The target is a YcaO domain-containing protein from Amycolatopsis, or possibly one domain of it: MYMTTVALAATEGAPQRRLDSNLVVDLLWALAAPELGIQHLRVVTGPGRIRLVVFSVAADARSGALAGKSLCENAIRSAPQLRGWYVEPGAADRPVARSD

The starting binder is a nanobody, numbered sequentially along its chain: EVQLQASGGGLVQPGGSLRLSCAASGITLSNALSSWYRQAPGKQREVVATISKGGYTDYQDSVEGRFTISRDMAKNTVYLQMNSLKPEDTAVYFCNALYYPRGRRDYWGQGTQVTVSS

Predicted complex (target, then binder):
Amino acid sequence: MYMTTVALAATEGAPQRRLDSNLVVDLLWALAAPELGIQHLRVVTGPGRIRLVVFSVAADARSGALAGKSLCENAIRSAPQLRGWYVEPGAADRPVARSD
Amino acid sequence: EVQLQASGGGLVQPGGSLRLSCAASGITLSNALSSWYRQAPGKQREVVATISKGGYTDYQDSVEGRFTISRDMAKNTVYLQMNSLKPEDTAVYFCNALYYPRGRRDYWGQGTQVTVSS
């Protein structure tokens, strides 16, 4: 199992949006493709920031690192509730540690 | 077959209220993330209110404090209570359900017209 962090930021100039962290969790679960192997999500939200910890089952470390990024990019593309948000570059680089 | 039936639209004066209903069949809304969208003539469709599977809500800034999204699980229906209506709220309103167990599909109701005019 791989643990990856992802950070989302609000686009500069957009109205400062506050999202309930539990709503974000539910939205991401509704949009999670089964192929990504997502097992657990933790989300912390703040003004203009969303930070995620994503736990996934993957064939290798690269696939594990990409699962969280792929989930978030698809959600931003698919869900108007996340309009004005983007994945910060480099925020989903390497799995930090396995959760067990 | 999945169907979402939106109703409750109409013509109302500024400051008035309307309650929209979206009755679902073929899916159980307790397993869905439900939203109300609106589309004014010549504008892009926009989300105005969302209620998640767990019951957490989010609103577009322009409607927060005036609109309330809710659900009645016994009737498998999602509602939008719209208070303090303004001319800029004039649009066709659509309900949407993002339903996970049926292949992560979203479903759309037919629109109901809301017109706010003096």
């Amino acid at each position: 199992m791989y643990m990856t962090t992802v950070a989302l930021a609000a686009t500069e100039g957009a109205p400062q949006r506050r999202l309930d962290s539990n709503l974000v969790v539910d939205l991401l679960w509704a949009l999670a493709a089964p192929e990504l192997g997502i097992q657990h999500l933790r989300v912390v939200t703040g003004p203009g920031r969303i930070r995620l910890v994503v736990f996934s089952v993957a064939a290798d470390a690269r696939s594990g690192a990409l699962a969280g990024k792929s989930l978030c990019e698809n959600a931003i593309r698919s869900a108007p509730q996340l309009r004005g948000w983007y994945v910060e570059p480099g925020a989903a680089d390497r799995p930090v540690a396995r959760s067990d | 077959e999945v169907q979402l039936q939106a109703s409750g639209g109409g013509l109302v004066q500024p400051g008035g209220s309307l309650r929209l209903s979206c009755a679902a069949s073929g899916i159980t809304l307790s397993n869905a993330l439900s939203s109300w969208y609106r589309q004014a003539p010549g504008k892009q469709r926009e989300v105005v209110a969302t209620i998640s599977k767990g019951g957490y809500t989010d609103y577009q800034d322009s409607v927060e404090g005036r609109f309330t999204i809710s659900r009645d699980m016994a009737k498998n229906t999602v509602y939008l209570q719209m208070n303090s209506l303004k001319p800029e709220d004039t649009a066709v309103y659509f309900c949407n359900a993002l339903y996970y167990p049926r292949g992560r599909r979203d479903y759309w109701g037919q629109g109901t017209q809301v017109t706010v005019s003096s």

All structures and binding outcomes here come from prediction, and nothing was measured.

## Round 1: S52R+L98V

In the binder's CDR2, S52 lies against target L23 and D26 and hydrogen-bonds to D26, while L98 in CDR3 rests on target A30 and L31. What happens with S52R+L98V?

The pair is predicted to weaken binding sharply, so the starting design remains the reference, the best design so far. The variant cannot be placed reliably on the target. Arginine might seem a natural partner for aspartate, but it may be too long for a spot where serine already reaches D26. The shorter valine could also contribute.

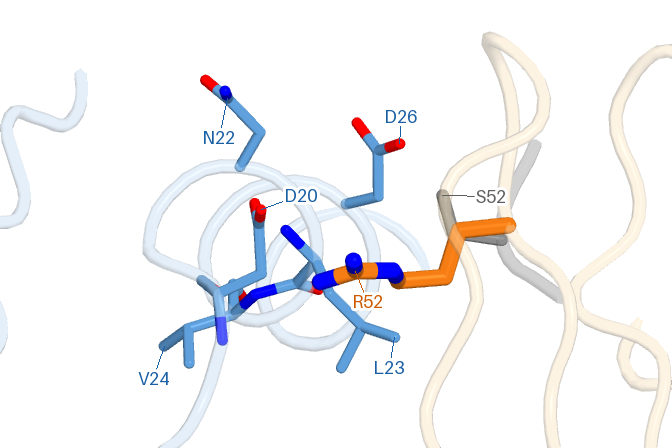
S52R overlaid on the earlier pose near target L23 and D26, with the old side chain gray, the new one orange and target residues blue. The close-ups each come from a single predicted structure, whose polar contacts are dashed; the text counts only contacts that most of the models share.

## Round 2: D58S+P101V

D58 in CDR2 forms a salt bridge with target R17 and touches target L23, whereas P101 in CDR3 makes no lasting contact. How does D58S+P101V compare?

It is a predicted gain and becomes the reference. S58 keeps the L23 contact and trades the salt bridge for a hydrogen bond to target Q16. Binder Q60 now meets target P15, and binder D61 forms a backbone-to-backbone hydrogen bond with it. Meanwhile, binder L98 loosens its hold on A30 and L31, and binder Y100 loses target W29. A small, neutral serine may let the nanobody settle closer to the P15 loop, though V101, still out of contact, could matter indirectly.

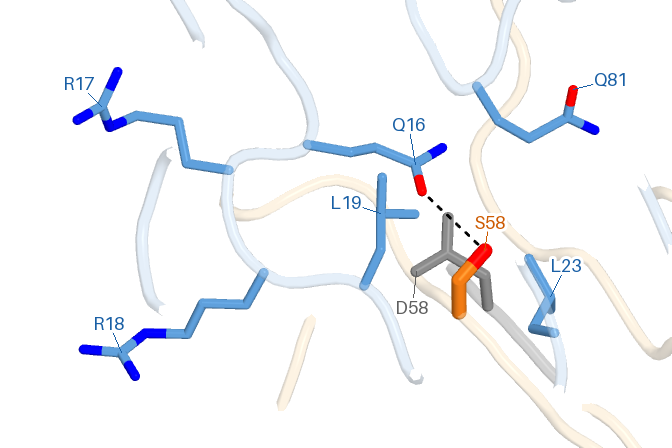
D58S beside target Q16, R17 and L23.

## Round 3: T28S+N31D

Neither T28 nor N31, both in the binder's CDR1, has a consistent contact with the target. Does T28S+N31D make a difference?

These mutations are predicted to be advantageous, and the variant takes over as the reference. The new residues also stay clear of the target, although R104 in CDR3 now leans on target L31. The contacts do not explain how this arises or which mutation matters.

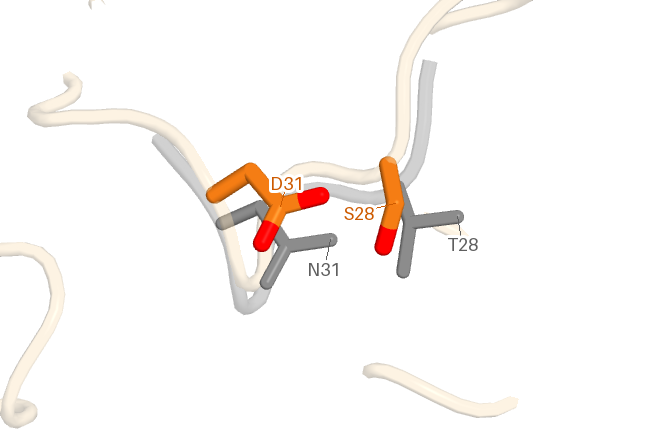
T28S+N31D, with no target residue near enough to draw.

## Round 4: Y56K+R104L

The CDR2 residue Y56 covers target D20, N22 and L23, and binder R104 touches target L31. What follows from Y56K+R104L?

A large predicted loss follows, with no dependable binding position. Lysine could in principle pair with D20, but it lacks the broad ring that probably lets tyrosine cover this patch. The effect of shortening R104 cannot be separated out.

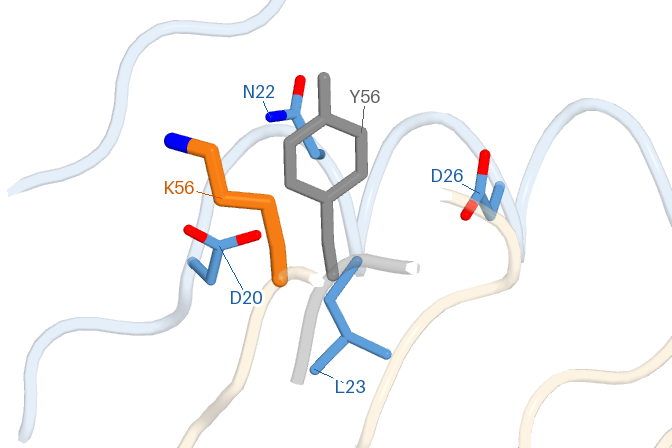
Y56K with target D20, N22, L23 and D26.

## Round 5: T50M+S58Y

In CDR2, T50 hydrogen-bonds to target Q81 and S58 to target Q16, and both touch target L23. How does the nanobody respond to T50M+S58Y?

The change is expected to hurt considerably. The nanobody docks differently, with M50 against target A30 and Y58 against target L31. The larger side chains probably do not fit around L23, and neither original hydrogen bond survives.

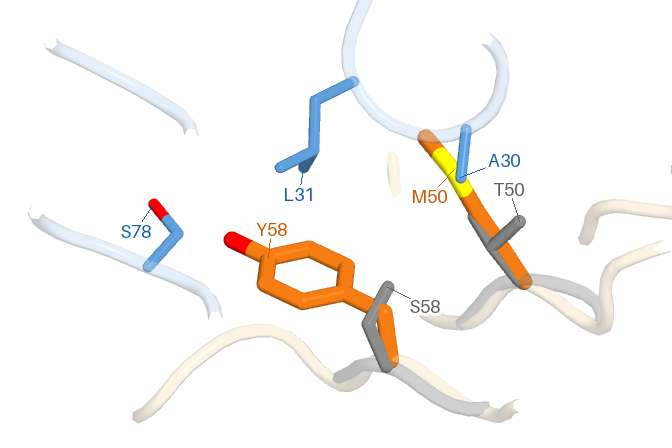
T50M+S58Y, with the designs superimposed, near target A30, L31 and S78.

## Round 6: S34M+K53S

S34 in CDR1 has no regular target partner, and K53 in CDR2 only grazes target D26. What does S34M+K53S do?

It is predicted to be very damaging, and no convincing complex emerges. The old contacts offer little explanation. Position 34 usually points into a nanobody's core, so methionine might disturb its neighbours, binder L33 and S35, which touch the target. Removing a positive charge near D26 is another possibility.

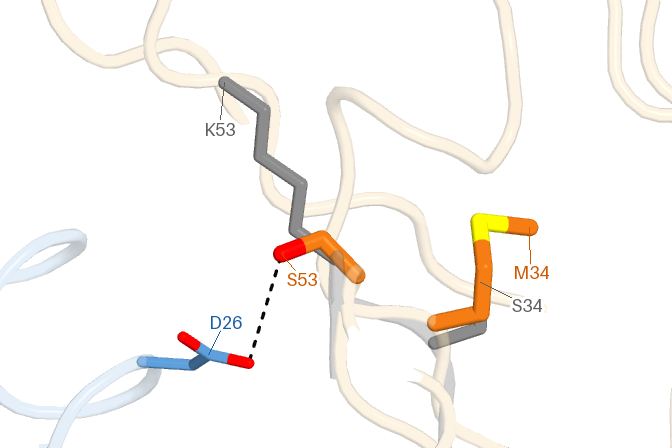
S34M+K53S with target D26.

## Round 7: L33I+K53S

L33 in CDR1 makes a hydrophobic contact with target L27, while binder K53 sits at the edge of target D26. Where does L33I+K53S leave the design?

The pair is predicted to be tolerated, with no clear gain, so the reference stays. I33 still meets L27, as suits a similar aliphatic side chain, and S53 still brushes D26. The lysine thus seems dispensable, which points to S34M as the likelier cause of the previous loss.

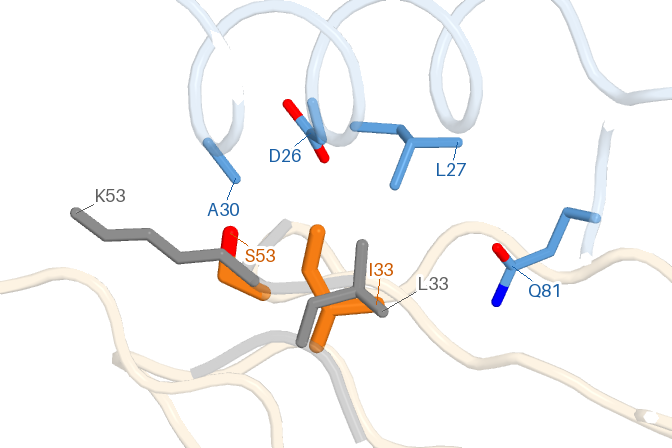
L33I+K53S among target D26, L27, A30 and Q81.

## Round 8: S58A+L98V

Binder S58 contacts target Q16 and L23, and binder L98 now only skims target A30 and L31. What is the effect of trimming both with S58A+L98V?

This is predicted to weaken binding. The nanobody adopts another orientation, in which neither new residue holds on to the target. Alanine lacks the hydroxyl that can bond to Q16, so small size alone may not suffice at 58, although valine's shorter reach could also be responsible.

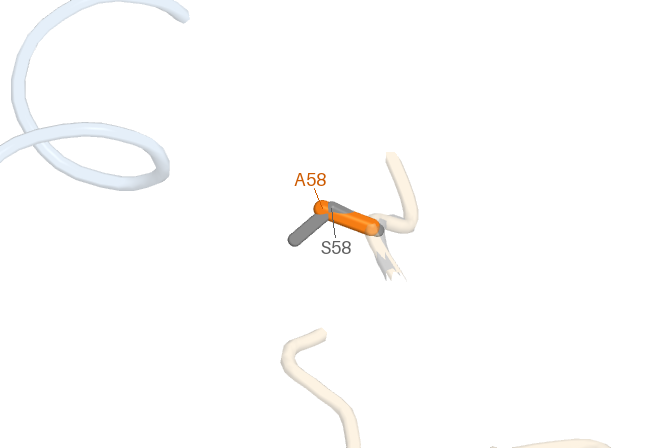
S58A, with the designs superimposed and no target residue within drawing range.

## Round 9: S58G+Y59I

Next to binder S58 and its hydrogen bond to target Q16, Y59 in CDR2 touches Q16 only lightly. How does S58G+Y59I fare?

The result is a steep predicted loss, and the nanobody's placement becomes uncertain. Glycine removes the side chain that met Q16 and L23 and makes the backbone more flexible. Replacing the tyrosine may further unsettle the stretch leading to binder Q60 and D61.

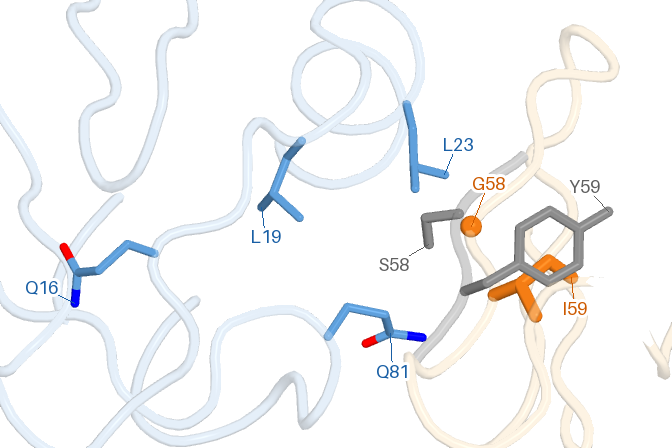
S58G+Y59I near target Q16, L19, L23 and Q81.

## Round 10: S58R+Y59L

The same binder residues, S58 against target Q16 and L23 and Y59 just reaching Q16, change again. What about S58R+Y59L?

These mutations are expected to hurt badly. The nanobody slips, and neither new residue keeps a contact. Binder D61 loses target P15, binder Y100 loses target A30, and a hydrogen bond from framework Q44 to target R83 disappears. Arginine may be too bulky here and could be repelled by target R17, with the leucine's share unknown.

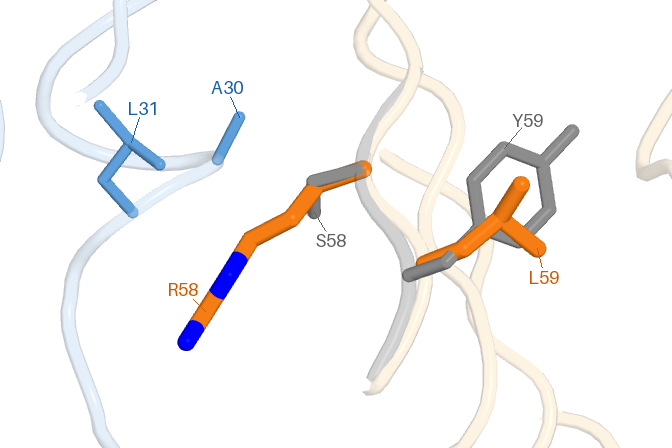
S58R+Y59L, with the designs superimposed, alongside target A30 and L31.

## Round 11: G54E+S58E

G54 in CDR2 hydrogen-bonds through its backbone to target D26, and binder S58 bonds to target Q16, next to R17. What comes of G54E+S58E?

Binding is predicted to weaken greatly, and no trustworthy arrangement is found. Glutamate at 54 would put a negative charge near D26 and could strain a turn suited to glycine. At 58 it might reach R17, but may crowd the space that serine fits.

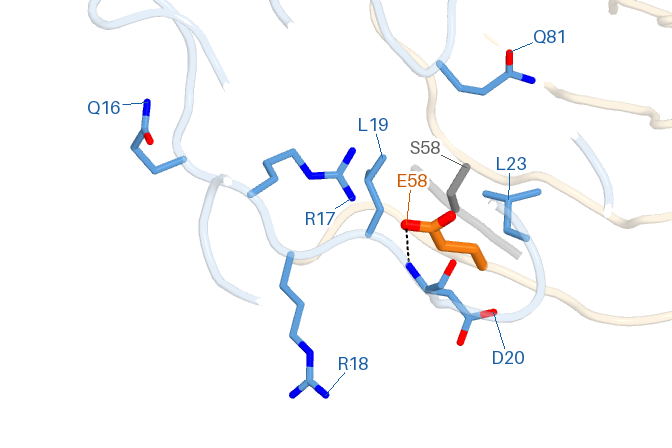
S58E with target Q16, R17, D20 and L23.

## Round 12: S35T+S58D

S35 in CDR1 hydrogen-bonds to target Q81, while binder S58 contacts target Q16 and L23. How does S35T+S58D, which restores the original aspartate, turn out?

It brings a large predicted loss. D58 regains the salt bridge with target R17, but T35 hardly reaches Q81 and the nanobody moves. Binder L98 and R105 gain contact with target L31, while the links to target P15, A30 and R83 seen breaking in round 10 break again. The salt bridge seems a poor substitute for serine's fit, and threonine's extra methyl may also spoil the bond to Q81.

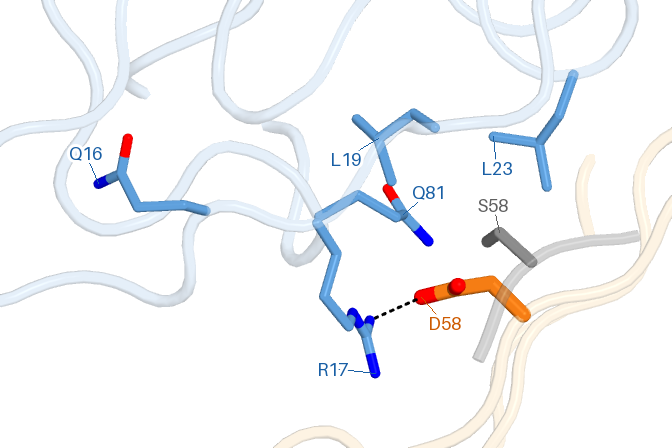
S58D beside target Q16, R17, L23 and Q81.

## Round 13: Y56I+Y59T

Binder Y56 spreads over target D20, N22 and L23, and binder Y59 has a faint contact with target Q16. What does exchanging both rings through Y56I+Y59T bring?

The exchange is predicted to be highly damaging, leaving no credible docked structure. Like lysine earlier, isoleucine cannot reproduce tyrosine's flat surface, which suggests that the ring at 56 matters. Every variant lacking Y59 has also done poorly, however, so either mutation could be responsible.

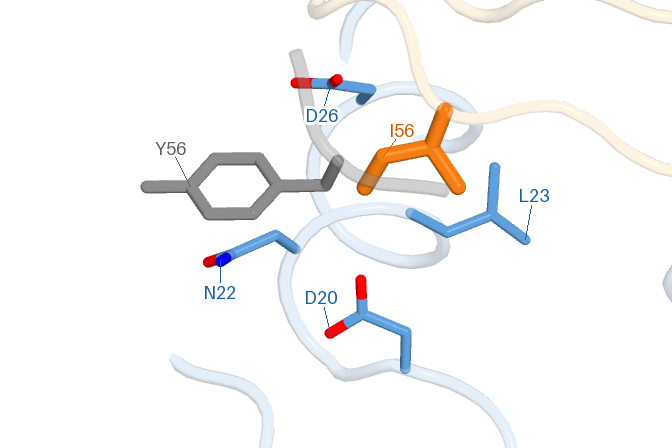
Y56I near target D20, N22, L23 and D26.

## Round 14: L98I+R104Y

In CDR3, L98 lightly touches target A30 and L31, and R104 rests against L31. How does L98I+R104Y perform?

It is predicted to weaken binding substantially. Y104 maintains the L31 contact, while I98 falls out of touch. That small difference hardly explains so large a drop. Isoleucine, like valine, branches close to the backbone and might reshape CDR3, or the arginine may have a role beyond touching L31.

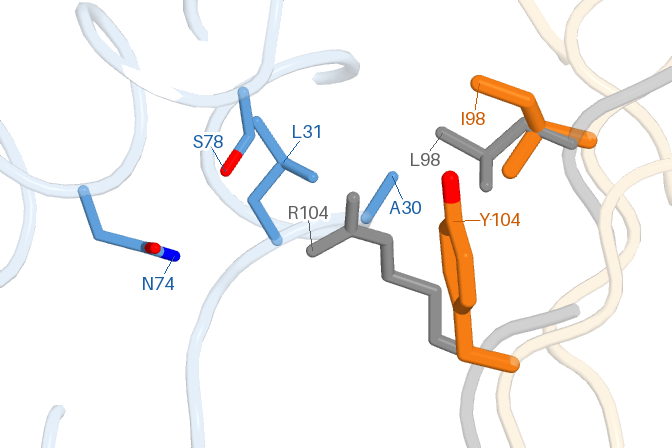
L98I+R104Y with target A30, L31, N74 and S78.

## Round 15: S52H+Y100R

Binder S52 sits against target L23 and hydrogen-bonds to target D26, while Y100 in CDR3 lies on target A30. What is the outcome of S52H+Y100R?

A heavy loss is predicted, and the model cannot settle on a bound position. Histidine, like arginine in round 1, may overfill the space at 52. The charged R100 could also be a poor match for the nonpolar surface at A30.

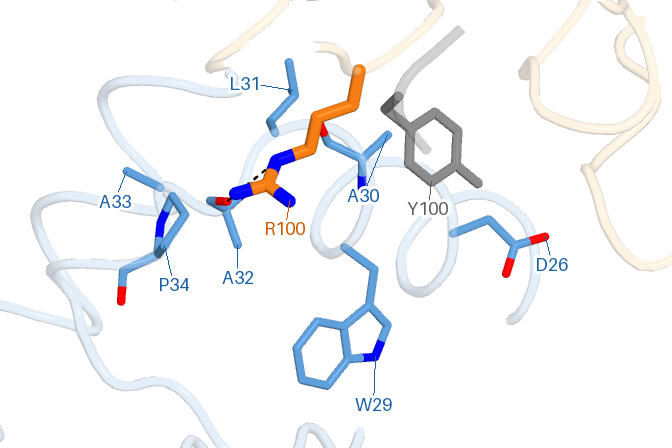
Y100R near target D26, W29, A30 and L31.

## Round 16: L33F+L98F

Binder L33 contacts target L27, and binder L98 lies at the fringe of target A30 and L31. What happens when L33F+L98F makes both aromatic?

The pair is expected to hurt severely. The nanobody moves to another surface, where F33 meets target M1, Q39, H40 and F55, and F98 meets H40. One or both rings are probably too large to sit against the original helix, and the new contacts do not appear to compensate.

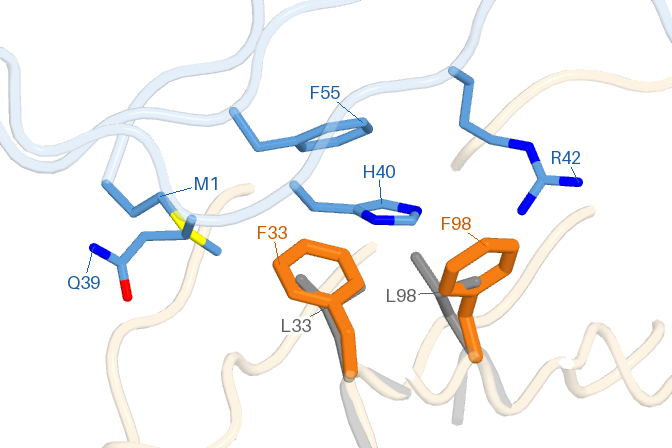
L33F+L98F, with the designs superimposed, near target M1, Q39, H40 and F55.

## Round 17: L33I+Y100L

Binder L33 and Y100 lie against target L27 and A30, respectively. How does L33I+Y100L compare with the reference?

Predicted binding is essentially unchanged, and the mutations are not kept. I33 and L100 preserve both contacts, although binder Q44 loses its hydrogen bond to target R83. A nonpolar side chain seems sufficient against A30, with no need for a ring.

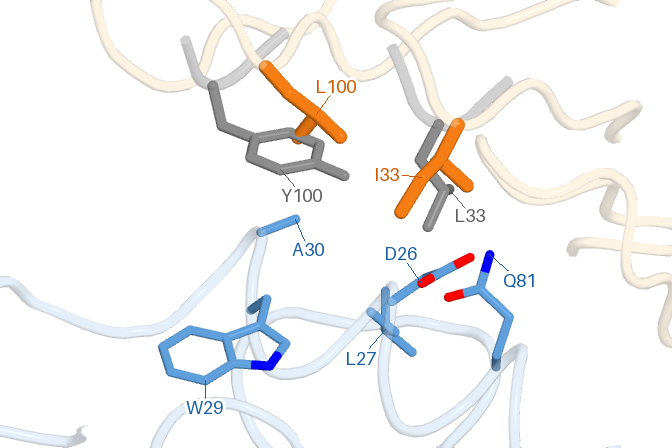
L33I+Y100L among target L27, W29 and A30.

## The resulting design

The best design is the reference from round 3, carrying T28S+N31D+D58S+P101V. It shows a large predicted gain over the start, with moderate confidence in the modelled interface.

Its sequence is: EVQLQASGGGLVQPGGSLRLSCAASGISLSDALSSWYRQAPGKQREVVATISKGGYTSYQDSVEGRFTISRDMAKNTVYLQMNSLKPEDTAVYFCNALYYVRGRRDYWGQGTQVTVSS

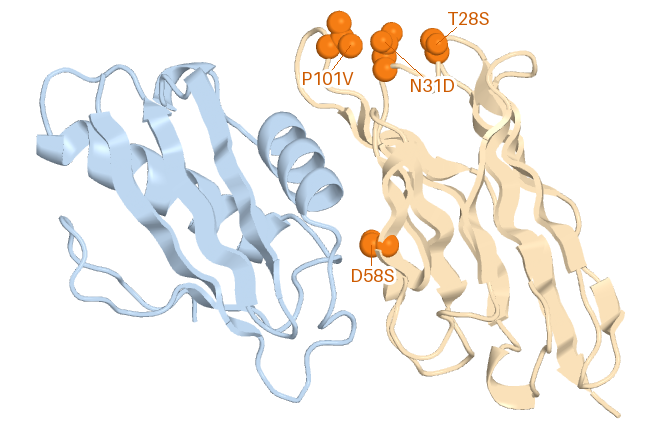
The whole final complex, with the target pale blue, the binder pale orange and the side chains that differ from the start shown as orange spheres.

## What this target wants

The predictions favor a binder that covers the target's helical surface from N22 to L31 and reaches the loops around P15 and Q81. Because the mutations came in pairs, preferences at single positions remain inferences.

CDR2 carries much of the interface. It appears to need a small serine at 52 and glycine at 54 for hydrogen bonds to target D26, and a tyrosine at 56 over target D20, N22 and L23. At 58, serine's bond to target Q16 is favored over a salt bridge to R17. Binder S35 and T50 offer small polar groups to target Q81. From the framework, Y37 and V47 lie against target P80, Q60 and D61 meet target P15, and Q44 bonds to target R83.

The helix's nonpolar face accepts leucine or isoleucine at binder 33 against L27, and tyrosine or leucine at 100 against A30, while binder 53 accepts lysine or serine. Binder Y59, L98 and R104 are best retained, since every variant replacing them was a predicted loss. The predictions argue against extra bulk at binder 33, 34, 35, 50, 52 and 58, against charge at 54 and 58, and against giving up the ring at 56.